# Nanobody edits against Protein yippee-like

The target was Protein yippee-like, from Eukaryota.

Target sequence: MEDLVGPRLYSCFNCRNHVSLHDDIISKAFQGRNGRAFLFSHAMNISVGPKEDRHLITGLHTVADIYCGDCREVLGWKYVRAYEASQKYKEGKFIFEKAKIVKENW

Starting nanobody, numbered sequentially along the chain: QVQLVESGGGLVQAGGSLRLSCAASGSVSSIRAMGWYRQAPGKERELVAAIYIGDGTAYYADSVKGRFTISRDNAKNTVYLQMNSLKPEDTAVYYCAAGINNVEFSYWGQGTQVTVSS

A model of the two together, with the target as the first chain:
Amino acid sequence: MEDLVGPRLYSCFNCRNHVSLHDDIISKAFQGRNGRAFLFSHAMNISVGPKEDRHLITGLHTVADIYCGDCREVLGWKYVRAYEASQKYKEGKFIFEKAKIVKENW
Amino acid sequence: QVQLVESGGGLVQAGGSLRLSCAASGSVSSIRAMGWYRQAPGKERELVAAIYIGDGTAYYADSVKGRFTISRDNAKNTVYLQMNSLKPEDTAVYYCAAGINNVEFSYWGQGTQVTVSS
Repeated sequence: MEDLVGPRLYSCFNCRNHVSLHDDIISKAFQGRNGRAFLFSHAMNISVGPKEDRHLITGLHTVADIYCGDCREVLGWKYVRAYEASQKYKEGKFIFEKAKIVKENW
Repeated sequence: QVQLVESGGGLVQAGGSLRLSCAASGSVSSIRAMGWYRQAPGKERELVAAIYIGDGTAYYADSVKGRFTISRDNAKNTVYLQMNSLKPEDTAVYYCAAGINNVEFSYWGQGTQVTVSS
């Protein structure tokens, strides 16, 4: 009998819904509201909230909070637009706060 | 409850320098970052510079890198913006900002006018 080893996952801390892949991490050098955050190229099983302009420490951005698709916990945000050229690499990418996700299938 | 008071704005010729100060009061122990945004008429409020209070890491808008320097005096709960090689396009109201998390600013000063004449 052989096991199929799936990708290393991150899941919602509250309900274990799968929300992102370890291999999709762009950077671990981000900050969330309550600790560290990771920037991801993709997200799954989430819903995107309303767009809001926010005055981030790194400049004006349009962002939307992202919610777990199952339990509706806020897990982070999506960068919709960055107004500084040096920050545009974030556009279309997702922040998951480390405290809001757990490792699964590691 | 954080209050921010800016000072040091004024009129200066292109190529000149100004130094802005921003003093924080109130719940100052909760502050994680301070900085400046600016707003010219008809434009969005845009970042100028920011500094984390704990480790002193600074960020600058692309348009001011190499010309402006942000610094802090934690004993006085004050940050400074040294603005050198000023250009007419730096003309704006400069707002001091403070954040109580490591992500975004949520407290604002009243603003100080900086006008750079050609």

Every structure and every conclusion about binding here came from computational prediction, and none was measured.

## The CDR loops around target Gln31 and Ile57

Round 1 applied Arg32Tyr and Asn102Asp to the starting design, which served as the first template (the best design so far). The pair left a much weaker predicted binder. Binder Arg32 in CDR1 had made no steady contact, while Asn102 in CDR3 had rested against target Gln31. The edits removed a positive charge and added a negative one, but the variant could not be placed reliably on the target, so neither could be singled out.

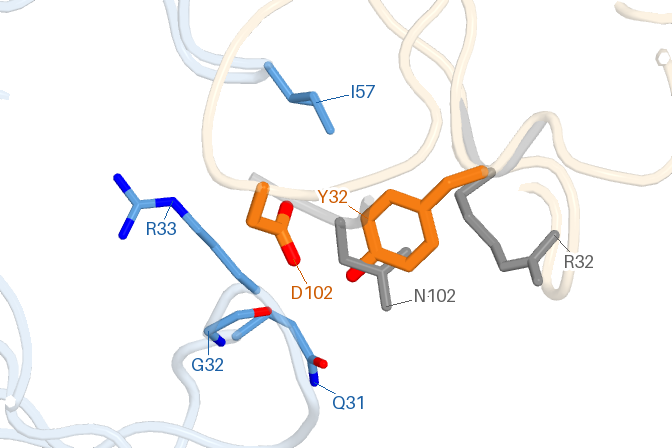
Asn102Asp and Arg32Tyr laid onto the template's pose near target Gln31, Gly32, Arg33 and Ile57, with old side chains gray, new ones orange and target residues blue. Here and below, any dashes link polar atoms that lie close in one sampled model; some don't hold up in repeat predictions, and the text doesn't count them.

Round 2 combined Thr57Ile, Asn102Glu and Phe105Tyr, and predicted affinity fell sharply relative to the template. Binder Thr57 in CDR2 had no consistent partner. Phe105 in CDR3 had lain against target Ile57 and shared a backbone hydrogen bond with target His55. A hydroxyl on that ring, or a longer acidic chain beside target Gln31, may have fitted poorly, though no dependable pose emerged to show it.

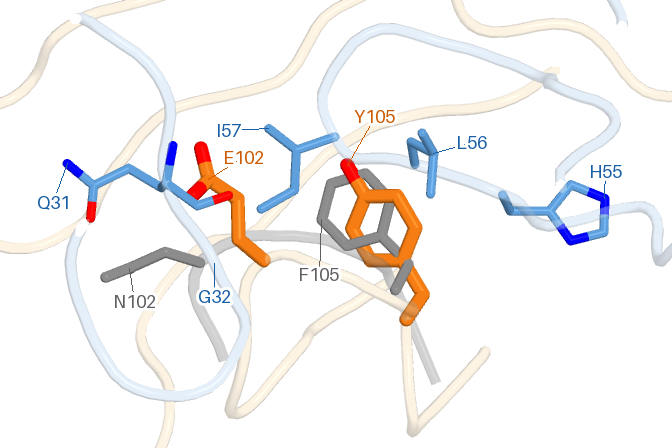
Asn102Glu and Phe105Tyr laid onto the template's pose, with target Gln31, Gly32, His55, Leu56 and Ile57.

In round 3, Tyr52Gln, Asn101Glu and Phe105Gln probably left the nanobody binding far less tightly, going by the prediction. Binder Tyr52 in CDR2 and Phe105 had both covered target Ile57, and Asn101 in CDR3 had touched target Arg33. The variant's position was unresolved. Replacing both rings with polar amides plausibly cost hydrophobic contact, and offering an acid to the arginine did not rescue the combination.

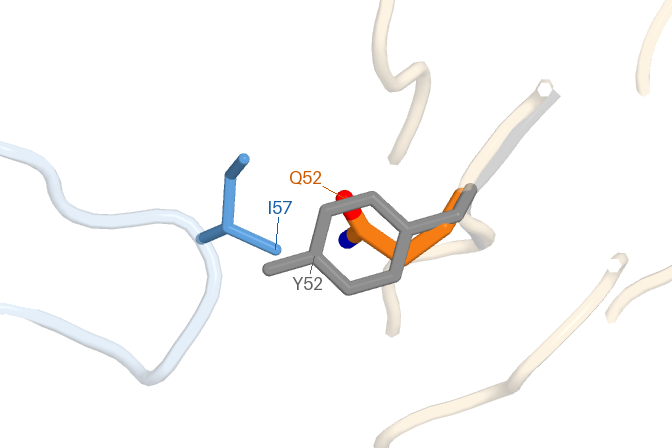
Tyr52Gln laid onto the template's pose beside target Ile57.

Round 4 introduced Ala50Val, Asn101Lys and Asn102Thr, which made for a much poorer binder in the model. Binder Ala50 in CDR2 had only grazed target Ile57, and the two asparagines had met target Arg33 and Gln31. Lysine at 101 could have been repelled by the arginine, but without a trustworthy complex this remained a guess.

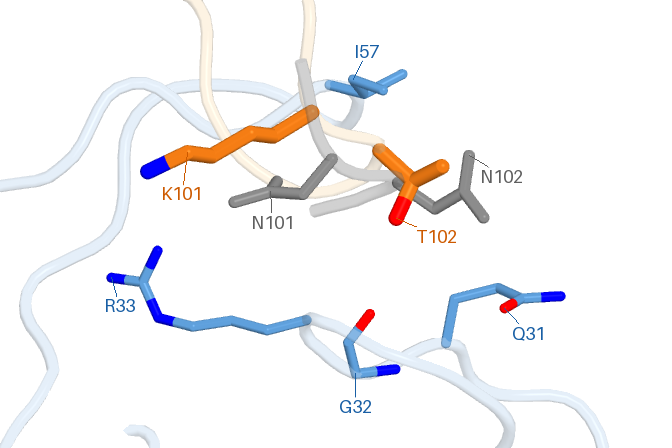
Asn102Thr and Asn101Lys near target Gln31, Gly32, Arg33 and Ile57.

## CDR3 and the target strands at Gln31 and His55

The round 5 variant carried Asn102Asp, Glu104Gln and Phe105Met, and its computed affinity rose above the template's. Where binder Asn102 had simply touched target Gln31, Asp102 also reached Phe30 and hydrogen-bonded to the Gln31 backbone, including a backbone-to-backbone bond like those between paired strands. Gln104 gave up the glutamate's salt bridge to target Arg33 and its contact with Leu56, settling against Arg54. Met105 kept the backbone bond to target His55 and spread along His55, Leu56 and Ile57, perhaps because a flexible chain followed that surface better than a rigid ring.

Binder Arg32 also gained contacts with target Gln31, Ile57 and the Ala29 backbone. In the framework, Tyr37 and Glu44 lost their contacts with target Leu60, and Glu46 no longer sat close to the like-charged target Glu84. The gain could not be assigned to one edit, and all three entered the template.

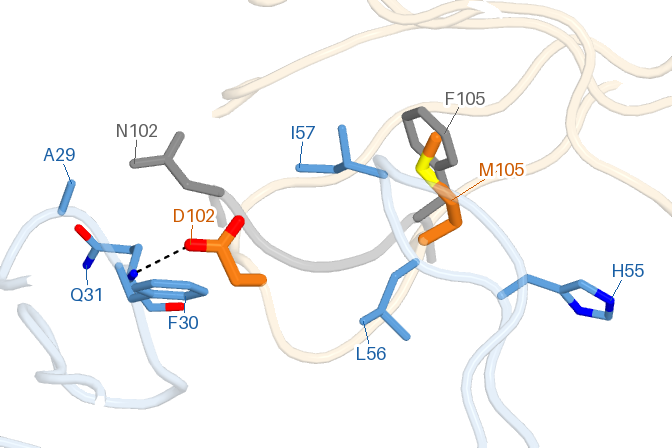
Asn102Asp and Phe105Met, with the old binder laid onto the new pose, near target Ala29, Phe30, Gln31, His55, Leu56 and Ile57.

According to the model, Ala50Tyr with Val103Asp in round 6 probably loosened binding a great deal. Binder Ala50 had sat against target Ile57, and Val103 in CDR3 against target Gly32, Arg33 and Trp77. No credible pose was found. Tyrosine may have been too large for the alanine's space, and aspartate would have put a charge beside the tryptophan ring.

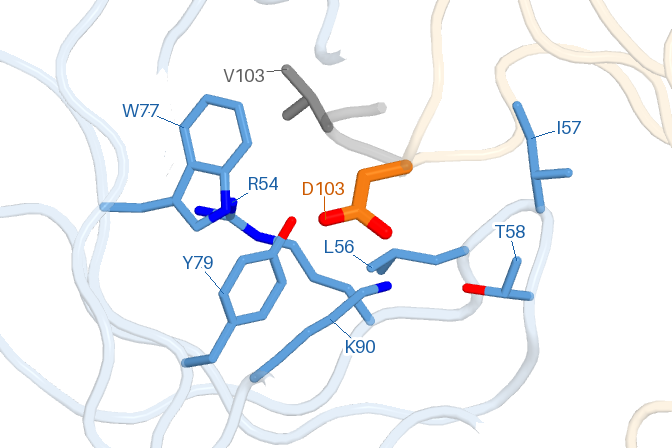
Val103Asp laid onto the template's pose among target Arg54, Leu56, Ile57, Thr58, Trp77, Tyr79 and Lys90.

Round 7 made Ile100Glu, Asp102Glu and Gln104Asn, all in CDR3, leaving a far weaker predicted binder. Binder Ile100 had just brushed target Gln31, Asp102 had bonded to that residue's backbone, and Gln104 had leaned on target Arg54. The edits at 102 and 104 changed only side-chain length, while the one at 100 added a charge. With the variant's placement uncertain, these effects could not be separated.

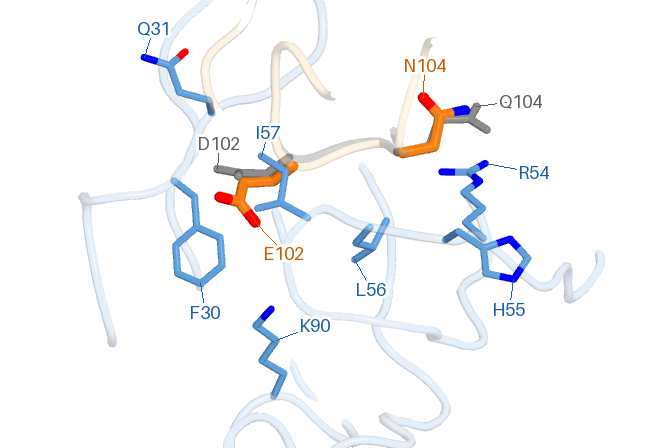
Asp102Glu and Gln104Asn near target Phe30, Gln31, Arg54, His55, Leu56, Ile57 and Lys90.

Round 8 tested Asn101Phe alone, and modelled affinity dropped steeply relative to the template. Binder Asn101 had fitted against target Gln31 and Gly32, whereas the phenylalanine variant had no reliable pose. This single edit suggested that the position suited a small, neutral, polar residue better than a bulky ring.

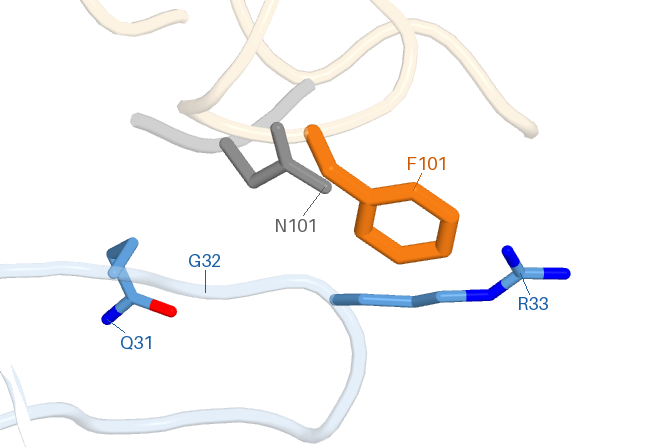
Asn101Phe beside target Gln31, Gly32 and Arg33.

## CDR1, CDR2 and the target loop at Ile57 and Thr58

Tyr59Phe and Ile100Tyr, in round 9, were predicted to leave the nanobody holding the target much less tightly. Binder Phe59 in CDR2 lay against target Thr58 as the tyrosine had, and Tyr100 skimmed target Gln31 much like the isoleucine. Binder Arg32 lost touch with target Ile57, but the contacts hardly explained so large a drop.

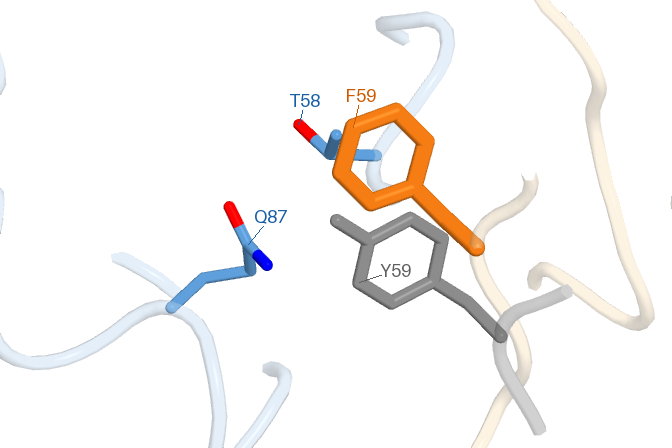
Tyr59Phe with target Thr58 and Gln87.

Round 10 paired Arg32Tyr with Ser106Pro and yielded a stronger predicted binder. Binder Tyr32 lost the arginine's hydrogen bond to the target Ala29 backbone but still spanned Gln31 and Ile57, where a ring could offer a broad nonpolar face. Position 106 made no steady contact before or after, so any benefit from proline may have come from stiffening CDR3.

Nearby, the backbone of binder Val103 gained a hydrogen bond to target Arg54, and Gln104 shifted from target Arg54 to Arg33. Asp102 lost its packing against target Gln31, and Val103 against target Gly32. Both edits were carried forward. The template now held Tyr32 and Asp102, the pair that had fared badly in round 1, so their effect evidently depended on the surrounding residues.

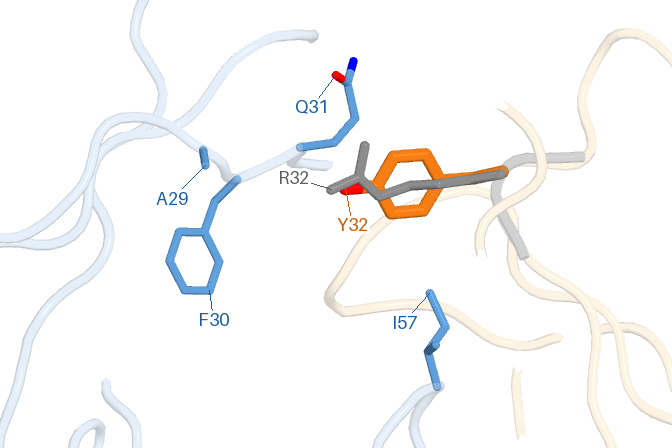
Arg32Tyr near target Ala29, Phe30, Gln31 and Ile57.

With Tyr59Thr and Asn101Phe in round 11, computed affinity sank far below the template's, and the complex was poorly defined. Binder Tyr59 had covered target Thr58. Asn101, still against target Gln31 and Gly32, had also hydrogen-bonded to the Gly32 backbone, which a phenylalanine side chain cannot do. Given round 8, Asn101Phe may have been enough to cause the loss.

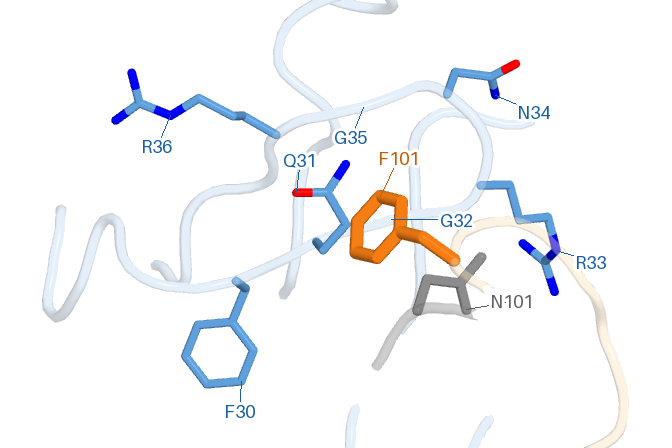
Asn101Phe laid onto the template's pose along target Phe30, Gln31, Gly32, Arg33, Asn34, Gly35 and Arg36.

In round 12, Tyr52Lys probably left binding about as tight as before, by the model's estimate. Binder Tyr52 had rested on target Ile57, while Lys52 made only a glancing contact with target Ala29. The ring seemed dispensable, perhaps because binder residues 32, 33, 50 and 105 also surrounded Ile57. The template stayed unchanged.

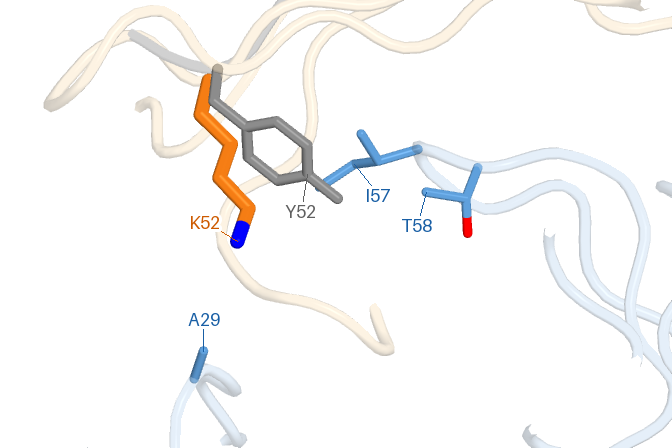
Tyr52Lys near target Ala29, Ile57 and Thr58.

## The patch at target Trp77 and the neighboring Ile57 loop

Round 13 combined Tyr52Glu and Val103Trp, giving a binder predicted to be about as good as the template. Binder Glu52 lost the contact with target Ile57 and found no steady replacement. Trp103 retained the valine's contacts with target Arg33 and Trp77 and its backbone bond to Arg54, and it added packing against Arg54 and Val63. Binder Gln104 came away from target Arg33. The patch apparently had room for a larger residue, although a gain at 103 could have been masked by a cost at 52. Neither edit was kept.

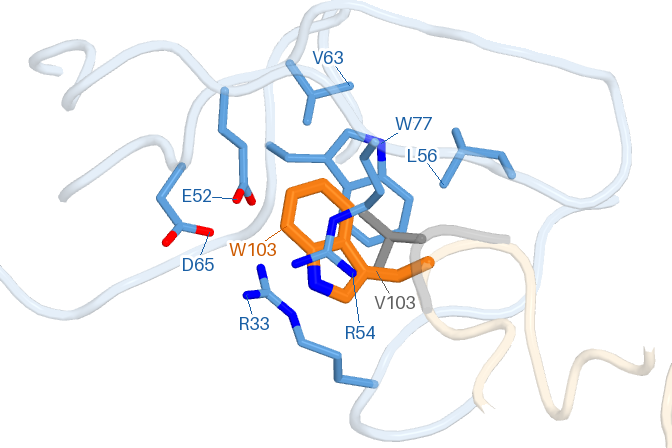
Val103Trp among target Arg33, Glu52, Arg54, Leu56, Val63, Asp65 and Trp77.

The round 14 variant had Tyr32Leu, Ala50Lys and Gln104Lys, and its predicted affinity decreased greatly. Binder Tyr32 and Ala50 had both touched target Ile57, and Gln104 had lain against target Arg33. Lysines would have brought charge to a hydrophobic contact and placed like charges side by side. Either could have hurt, as could losing the ring at 32, but no convincing pose was available to tell.

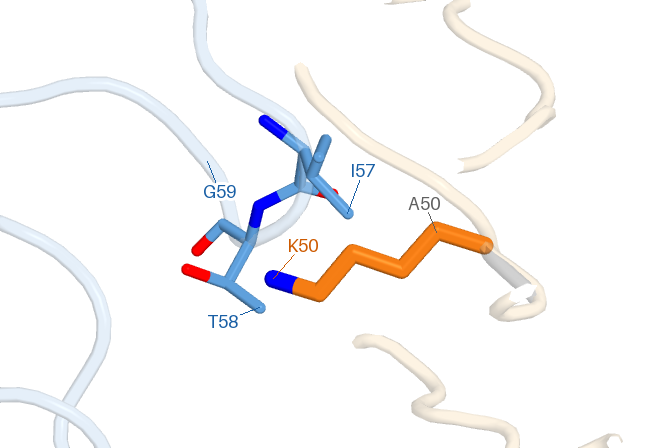
Ala50Lys laid onto the template's pose near target Ile57, Thr58 and Gly59.

Tyr32Lys, Tyr59Phe and Met105Leu, in round 15, were expected to make binding much less tight. Binder Lys32 merely brushed target Ala29, Phe30 and Gln31 and no longer reached Ile57. Leu105 touched target Arg54 in place of the methionine's stretch from His55 to Ile57. Phe59 stayed on target Thr58, but framework Leu47 lost that contact. Uncovering Ile57 at both 32 and 105 was a plausible cause.

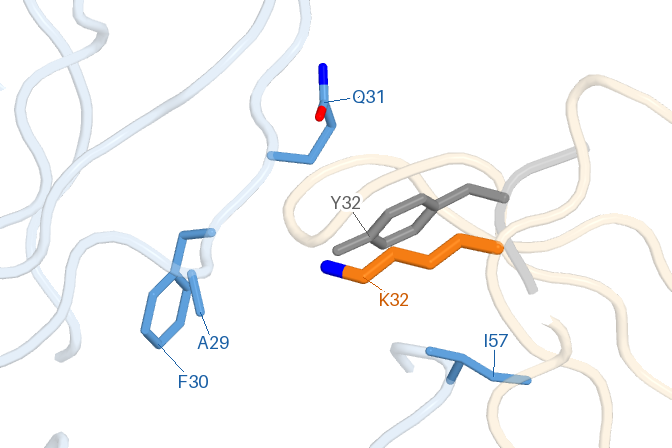
Tyr32Lys beside target Ala29, Phe30, Gln31 and Ile57.

Round 16 made Tyr59Phe and Val103Asn, leaving a weaker binder in the prediction. Binder Phe59 again held on to target Thr58. Asn103 kept the backbone bond to target Arg54, added another hydrogen bond to it and still touched Trp77, but lost the contact with Arg33. Binder Asp102 gained target Trp77, while Ala50 lost target Ile57. The added bond may not have repaid the loss of a nonpolar side chain, though Tyr59Phe could also have contributed.

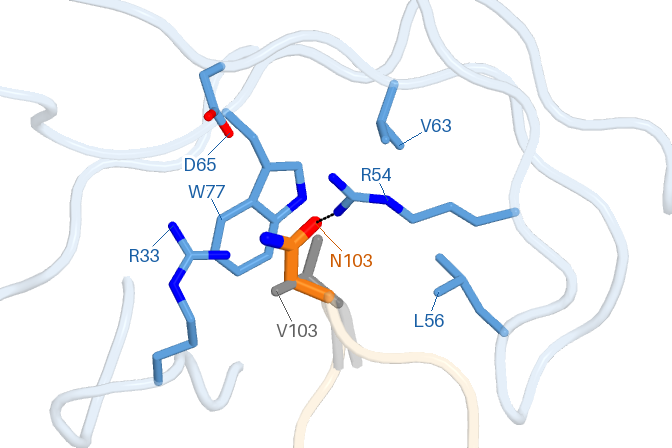
Val103Asn among target Arg33, Arg54, Leu56, Val63, Asp65 and Trp77.

Round 17 tested Val103Ile alone, and predicted affinity increased relative to the template. Binder Ile103 preserved the valine's contacts with target Arg33 and Trp77 and the backbone bond to Arg54, while extending to pack against Arg54 and Val63. Binder Gln104 lost its contact with target Arg33. The extra carbon probably filled more of the space between the tryptophan, the valine and the nonpolar stems of the arginines. Tryptophan had reached the same residues in round 13 without a net gain, though alongside another edit. Val103Ile was kept.

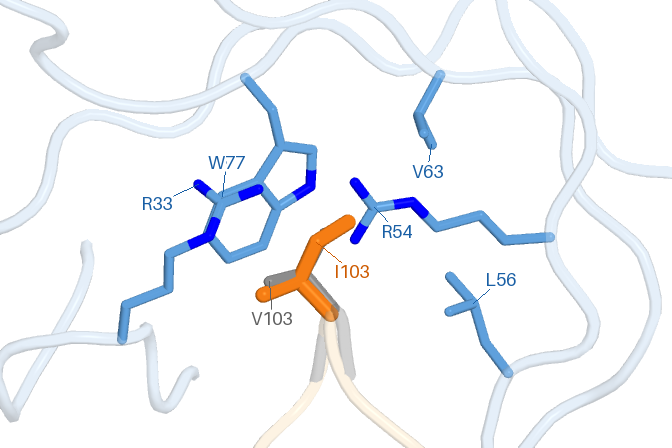
Val103Ile among target Arg33, Arg54, Leu56, Val63 and Trp77.

## The whole interface

The round 17 design was the best overall. It carried Arg32Tyr, Asn102Asp, Val103Ile, Glu104Gln, Phe105Met and Ser106Pro, had a confidently modelled interface, and was predicted to bind far better than the starting nanobody.

Final sequence: QVQLVESGGGLVQAGGSLRLSCAASGSVSSIYAMGWYRQAPGKERELVAAIYIGDGTAYYADSVKGRFTISRDNAKNTVYLQMNSLKPEDTAVYYCAAGINDIQMPYWGQGTQVTVSS

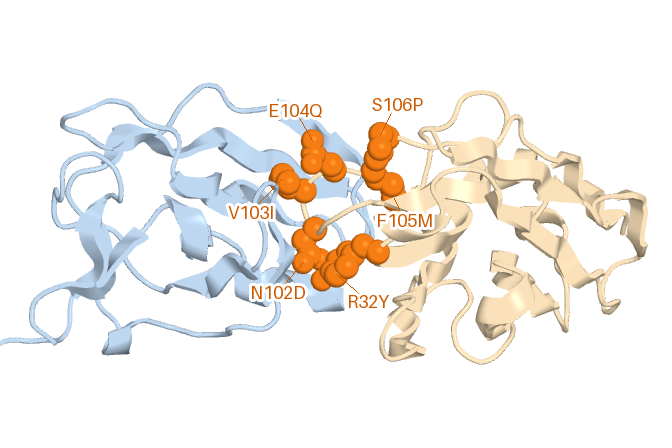
The final complex, with the target pale blue, the binder pale orange and side chains that differ from the start as orange spheres.

The predictions favored a binder that enclosed target Ile57 in nonpolar surface, using Tyr32, small alanines at 33 and 50, and a flexible Met105 that also followed target His55 and Leu56. Binder Tyr52 joined this group but appeared replaceable. Framework Tyr37, Leu47 and Trp108, never edited, supported the same stretch of the target from His55 to Gly59, with Tyr37 bonding to its backbone. Tyr59 covered target Thr58, and every variant that changed it scored worse, though always with other edits present.

In CDR3, the models preferred short polar residues, Asn101 and Asp102, bonding to the backbone of target Gln31 and Gly32. At 103 they favored a medium-sized hydrophobic side chain, best of all isoleucine, against target Arg33, Arg54, Val63 and Trp77. A salt bridge from binder 104 to target Arg33 was not needed.

The clearest thing the predictions disfavored was a bulky ring at binder 101. With less certainty, since these edits came in combinations, they also argued against polar or charged residues at 103, large residues at 50, glutamate at 102, and replacements at 32 or 105 that left target Ile57 exposed.